A minibinder against dihydroneopterin aldolase

A methionine, flanked by glutamates and isoleucines along one helix, marks this site on 7,8-dihydroneopterin aldolase from Haliscomenobacter. The structures and outcomes below all come from a structural model, so they are plausible predictions that no experiment has checked.

Target sequence: MTTIALEGMQFFANHGYYEEEQATNTYFIVDVYVQIGDKSMREVTIADDLTGTVNYEMIYEICKIEMKKTTRLIETLAQRIYNRLKLQFPFATKIEVRLSKKNPPLAGVVDRAYVHIG

Starting binder sequence: SALLAAYAFFLYQYGEFLERYQAALRAIESGDFGGLDPDDLEIYAVLARLYEKQGREYERRLAEEERAQ

Here is the predicted structure of the unmutated complex.
């Protein structure tokens, strides 16, 4: 079993529950993890090439398009990304998506709030 | 060859993708947008370009393998 990941995808966007939040852009971080079985990993090793199995560019472009859609709940947005990745990599044994909002609007100093799906 | 086997697996995945893309296009032609997200076509177009790029790379590598024989 092998996990292939694209961590730290940064997007400048305006997702948020309140109108005030949506009026201002801030940074979001997307992390994606795709687990594949030994059969799929054997094909990667033989070809010396991952892109025929789990293409990082496809992961990034899916996330980019979904992150453009202003959304109230980051949970909803993360679920849409997860669903598209499941459709794109049906052979994956596990897919995980973490979507983090940097510097959430709270009384104290907090680095991020996130949802993790999968 | 091992490279040819990897290409076959890639083509299988690309074929599965094309079935989804063509189903989406048929839904649009019939006027049935009920199950379509407007961004589905944007994503499919981007993914199609990436599949085509990878396909050309496989073909280049296979041609190089043949010349080395």
């Amino acid at each position: 079993m092998t996990t292939i990941a694209l961590e730290g995808m940064q997007f400048f966007a305006n997702h948020g529950y309140y109108e005030e939040e949506q009026a201002t852009n801030t940074y979001f971080i997307v992390d994606v993890y795709v687990q594949i079985g030994d059969k799929s990993m054997r094909e990667v090793t033989i070809a010396d090439d991952l892109t025929g199995t789990v293409n990082y560019e496809m992961i990034y472009e899916i996330c980019k398009i979904e992150m453009k859609k202003t959304t109230r709940l980051i949970e909803t947005l993360a679920q849409r990304i997860y669903n598209r990745l499941k459709l794109q990599f049906p052979f994956a044994t596990k897919i995980e998506v973490r979507l983090s909002k940097k510097n959430p609007p709270l009384a104290g100093v907090v680095d991020r709030a996130y949802v993790h799906i999968g | 060859s091992a490279l040819l086997a990897a290409y076959a697996f890639f083509l299988y995945q690309y074929g599965e993708f094309l079935e989804r893309y063509q189903a989406a296009l048929r839904a649009i032609e019939s006027g049935d947008f009920g199950g379509l997200d407007p961004d589905d076509l944007e994503i499919y177009a981007v993914l199609a370009r990436l599949y085509e790029k990878q396909g050309r790379e496989y073909e280049r590598r296979l041609a190089e393998e043949e010349r080395a024989q």

The 69-residue binder meets the target with two helices and their connecting loop. Every mutation is in the binder and is made on the running best, initially the starting design.

1. Q: Should F to Y at position 10 with E to F at position 42 be considered a predicted downgrade from the running best? A: Yes, a large one. The model cannot place the variant reliably. Binder F10, in the first helix, has no stable contact, while E42, in the second, lies against target I65 and pairs with K68. Either the added hydroxyl or the bulky ring could be responsible.

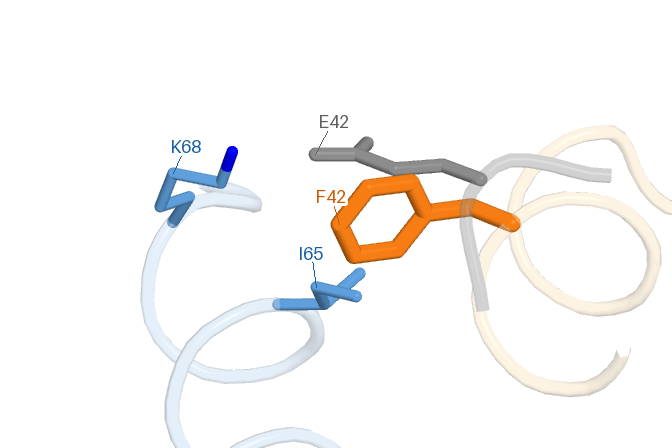
E to F at position 42, overlaid on the earlier pose near target I65 and K68, with the old side chain gray, the new orange and target residues blue. Throughout, dashed lines are the polar contacts of just the one model drawn; the description keeps to bonds found in a majority of the models.

2. Q: Tell me whether F to L at position 9 with F to S at position 17 leaves predicted binding better or worse. A: Much worse, with no dependable pose. In the first helix, binder F9 only grazes target G52 and T53, and F17 has no lasting contact. Such sparse contacts explain little, though the rings may support the binder's fold.

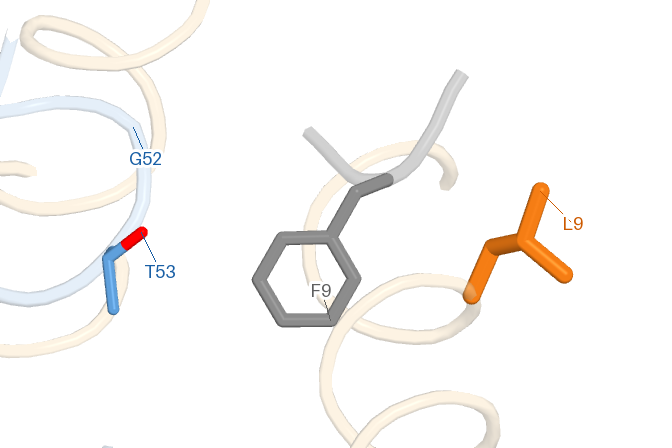
F to L at position 9, overlaid on the earlier pose near target G52 and T53.

3. Q: How do D to I at position 39 and E to T at position 42 affect modelled recognition of the target? A: It looks essentially the same, so neither is kept. The binder's salt bridges to target K69 and K68 from these positions disappear, but I39 rests on target I65 and K69, and T42 still meets I65. The bridges may be dispensable, or the added nonpolar contact may compensate.

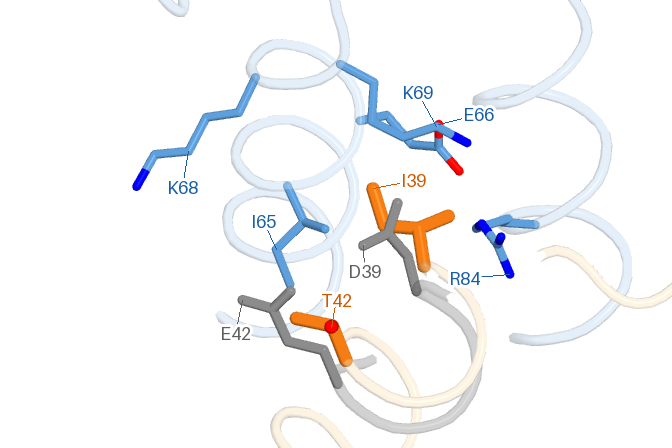
D to I at position 39 and E to T at position 42, with target I65, K68 and K69.

4. Q: Would you expect E to L at position 42 with I to Q at position 43 to bind more tightly or more loosely? A: Far more loosely, by prediction, and the pose is uncertain. Binder I43 lies against target I65 and R84, where a polar amide may fit poorly. L42 also gives up the charge that pairs with target K68, so the causes cannot be separated.

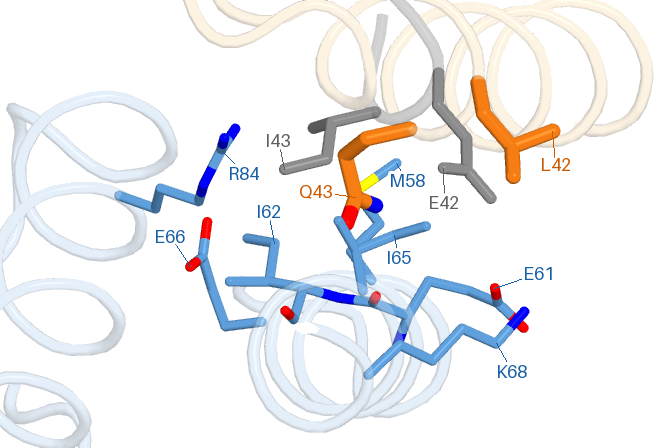
E to L at position 42 and I to Q at position 43, with target I65, K68 and R84.

5. Q: Will A to V at position 6 with V to R at position 46 strengthen predicted binding? A: No, it is far weaker, with no reliable placement. Binder A6 just brushes target A47, while V46 nestles against target E61 and I65. Arginine could in principle pair with the glutamate but may be too large here, and V6 also adds bulk.

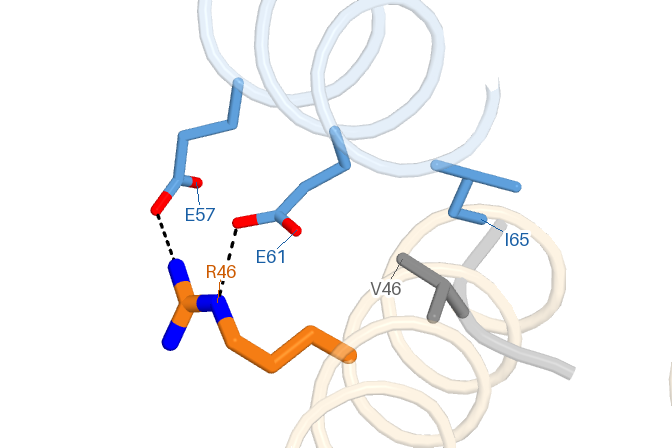
V to R at position 46, with target E57, E61 and I65.

6. Q: Is F to P at position 17 a predicted downgrade? A: Yes, a severe one, leaving the pose unresolved. Binder F17 has no regular target partner, and proline tends to disrupt helices. Since the variant with serine here also fares badly, losing the ring may matter too.

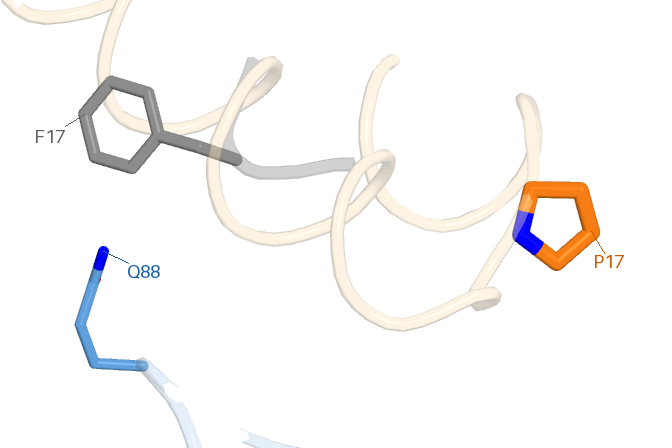
F to P at position 17, overlaid on the earlier pose near target Q88.

7. Q: Tell me whether L to M at position 47 makes computed binding better or worse. A: Much worse, and no convincing pose emerges. Binder L47, in the second helix, sits against target M58. Both leucine and methionine are nonpolar, which suggests that leucine's compact, branched shape is what suits this spot.

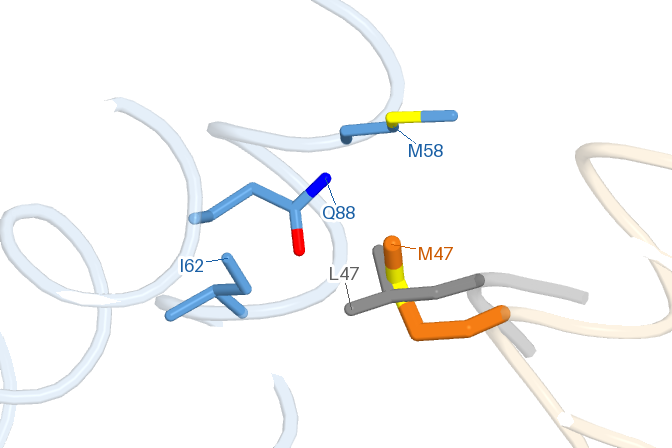
L to M at position 47, with target M58, I62 and Q88.

8. Q: What does A to R at position 5 do to predicted recognition? A: It improves, and this becomes the running best. Binder A5 has no consistent contact, whereas R5 reaches target D49 and forms a salt bridge. The pose shifts, bringing binder A6 and F9 onto D49, while binder Y58 loses its hydrogen bond to that residue. The charge pair probably anchors the first helix.

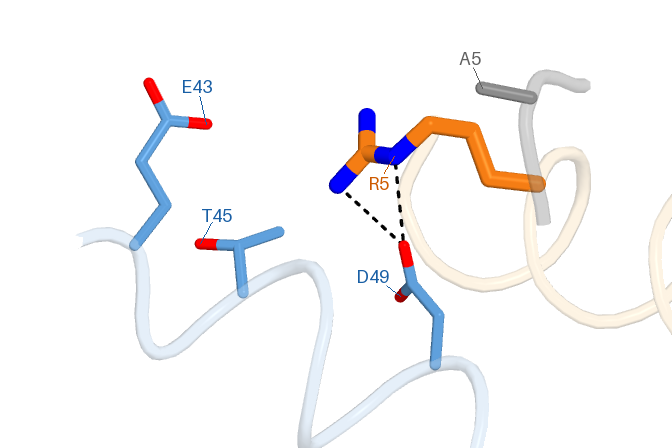
A to R at position 5, with target E43, T45 and D49.

9. Q: Is R to A at position 5 with A to E at position 8 expected to bind more tightly or more loosely? A: Far more loosely, with no trustworthy pose. The binder loses its R5 bridge to target D49. The starting design docks with alanine there, so E8, at a position without stable contact, probably adds harm, perhaps by repelling nearby acids.

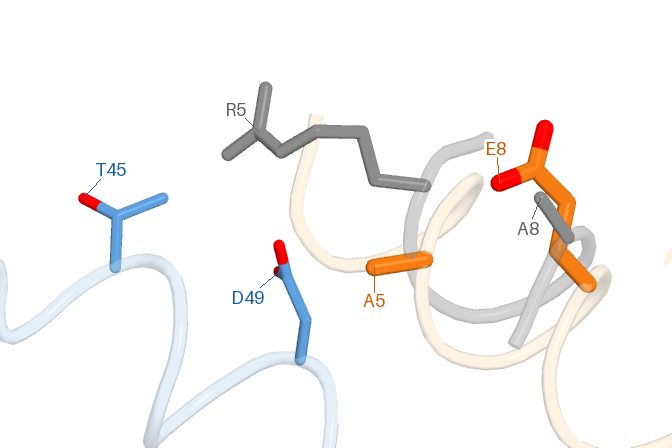
R to A at position 5 and A to E at position 8, overlaid on the earlier pose near target T45 and D49.

10. Q: Will D to S at position 37 let the binder engage more strongly in the model? A: No, less strongly. Binder D37, in the loop, bridges to target K69 despite lying near the like-charged E66. S37 merely skims target R84, the pose moves, and binder R5 loses target D49. The loop's acid may help hold the whole binder in register.

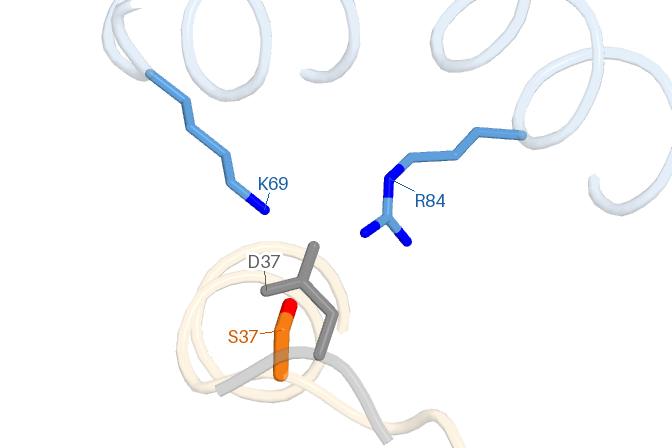
D to S at position 37, with target K69 and R84.

11. Q: Should E to Y at position 42 with L to F at position 50 count as a predicted downgrade? A: Yes, a large one, with the placement in doubt. Binder L50 fits against target E57, M58 and E61, where a ring may be too bulky. Y42 is also suspect: variants with F, L or Y there all fare badly, though each carries another mutation.

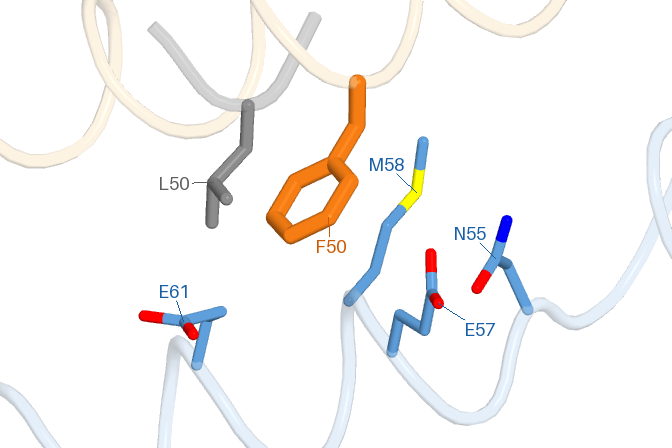
L to F at position 50, with target E57, M58 and E61.

12. Q: Tell me whether A to S at position 6 with Y to D at position 44 leaves modelled binding better or worse. A: Better, and both are carried forward. Binder S6 keeps alanine's contact with target D49 and adds a hydrogen bond to its backbone. Binder Y44 has no steady partner, but D44 forms a salt bridge with target R84. Either new polar interaction could account for the gain.

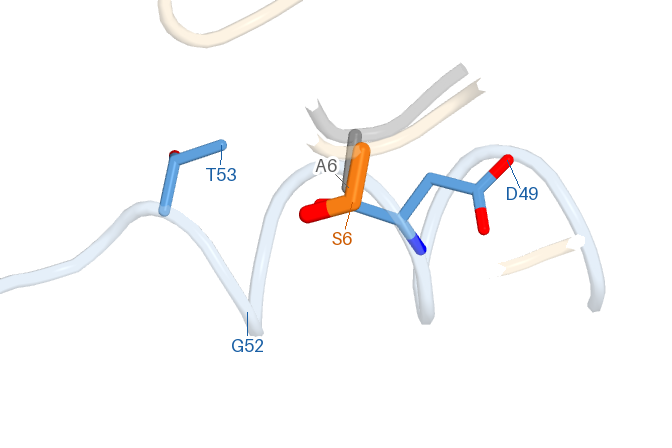
A to S at position 6, with target D49, G52 and T53.

13. Q: How do L to M at position 50 and Y to F at position 58 affect predicted recognition? A: It suffers greatly. Binder M50 retains leucine's partners, but F58 lacks the hydroxyl that bonds to the backbone of target G52 and settles against target D49 instead. The pose shifts, and binder R5, S6 and F9 lose interactions with D49. The missing hydroxyl is a plausible cause, though methionine may contribute.

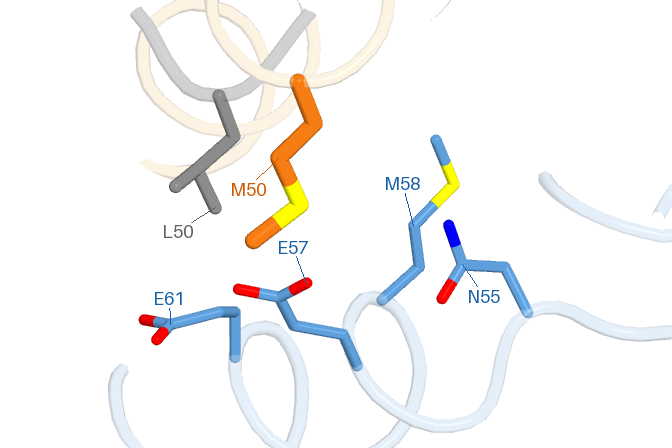
L to M at position 50, with target E57, M58 and E61.

14. Q: Would R to S at position 5 with S to D at position 6 give tighter or looser predicted binding? A: Much looser. Binder S5 loses the bridge to target D49, and D6 trades the backbone hydrogen bond for glancing contact with target E43 and V44. Removing a positive charge and adding a negative one probably suits this acidic patch poorly.

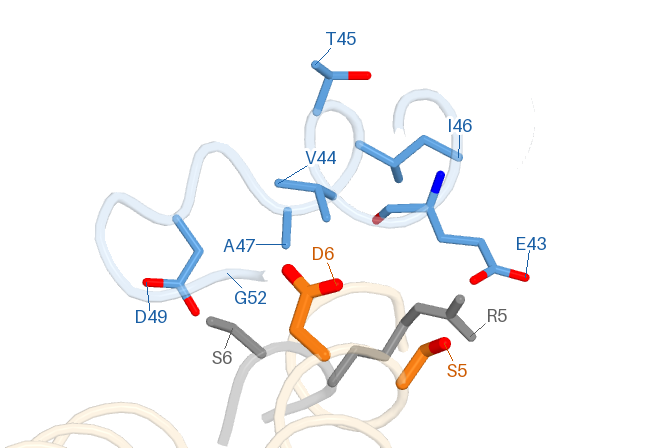
R to S at position 5 and S to D at position 6, with target E43, V44 and D49.

15. Q: Will F to Y at position 33 with D to T at position 39 strengthen computed binding? A: Yes, and this is the new running best. Neither ring at loop position 33 touches the target consistently. Binder D39 sits near the like-charged target E66, whereas neutral T39 rests against it. Binder D37 gains a bridge to target R80, and L47 reaches target I62. Relieved repulsion is a likely explanation, although Y33 is not tested alone.

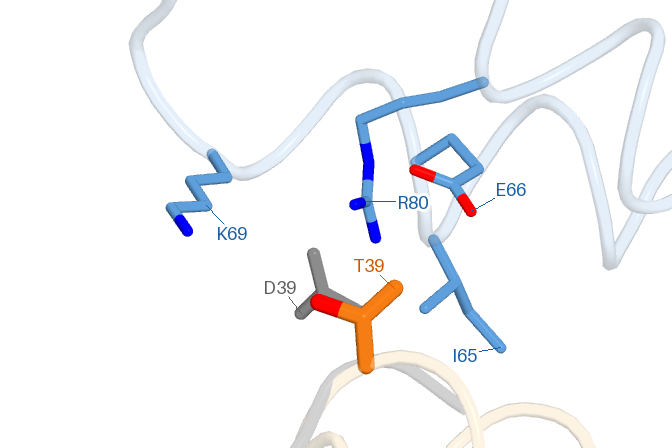
D to T at position 39, with target I65, E66 and R80.

16. Q: Is D to E at position 37 with I to L at position 43 a predicted downgrade? A: Yes, a steep one. Binder E37 loses the bridge to target R80 and hardly reaches K69. Binder L43 keeps target I65 but exchanges E66 and R84 for E61 and I62. Charge and hydrophobicity are preserved, so length or branching seems to matter.

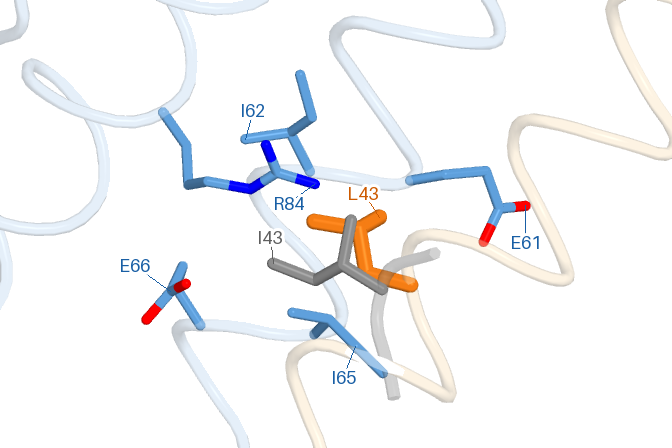
I to L at position 43, with target E61, I62, I65, E66 and R84.

17. Q: Tell me whether R to N at position 5 with Q to D at position 54 makes predicted binding better or worse. A: Worse. Binder N5 loses the bridge to target D49. In the second helix, D54 still hydrogen-bonds to target N55 but drops glutamine's bond to the T53 backbone. Both shorter side chains give up interactions, and new contacts from binder F17 apparently do not compensate.

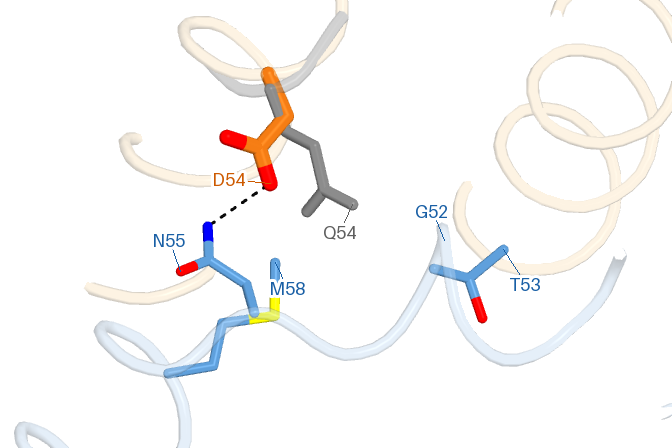
Q to D at position 54, with target G52, T53 and N55.

18. Q: What is the effect of F to N at position 9 on modelled recognition? A: It suffers. Binder F9 lies across target I46, D49 and L50. N9 instead hydrogen-bonds to the backbone of target G52, and binder R5 and S6 lose hold of D49. The ring's broad packing appears worth more than the new bond.

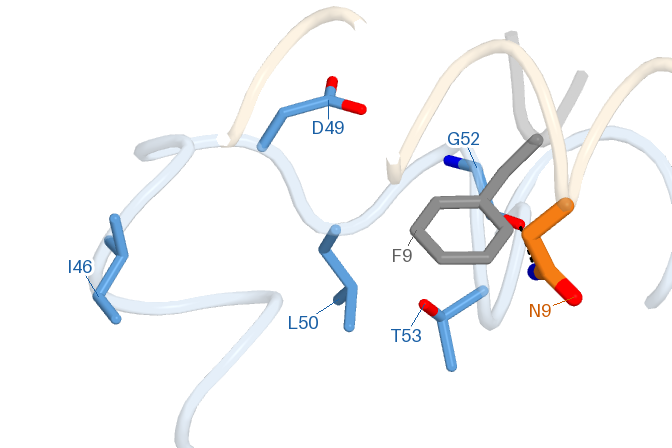
F to N at position 9, with target I46, D49, L50 and G52.

19. Q: Is R to Y at position 5 with Y to I at position 58 expected to bind more tightly or more loosely? A: More loosely. Binder Y5 only grazes target E43, and I58 leans on target D49 without bonding to the G52 backbone. The pose shifts, and binder S6 and F9 leave D49, probably because one or both polar anchors are needed to hold them there.

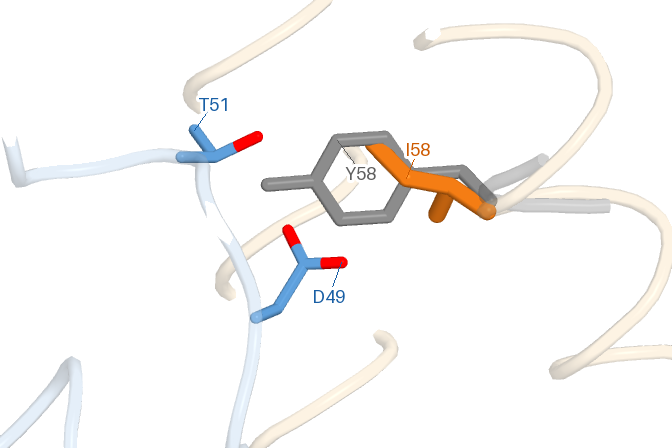
Y to I at position 58, with the old binder overlaid on the new pose near target D49 and T51.

The best design overall comes from trial 15 and carries R5, S6, Y33, T39 and D44. It is predicted to bind far better than the start, with a confidently modelled interface.

Final binder sequence: SALLRSYAFFLYQYGEFLERYQAALRAIESGDYGGLDPTDLEIDAVLARLYEKQGREYERRLAEEERAQ

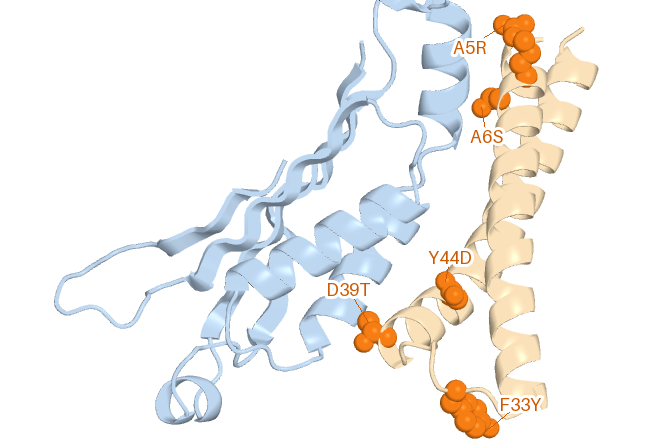
The final complex, with the target pale blue, the binder pale orange and side chains that differ from the start as orange spheres.

The predictions favor a nonpolar core of binder I43, V46, L47 and L50 along the target helix bearing M58, I62 and I65. Around target D49, they favor a positive R5, a small hydrogen-bonding S6 and an aromatic F9, with binder Q54 and Y58 bonding to the neighbouring target backbone. Acids at binder positions 37 and 44 suit target R80 and R84, while a neutral residue at 39 suits target E66.

The predictions argue against reshaping the core, even conservatively, or replacing binder F17. They also discourage acids at binder positions 6 and 8, large nonpolar side chains at 42, and losing the hydroxyl at 58, although these cautions rest on paired mutations.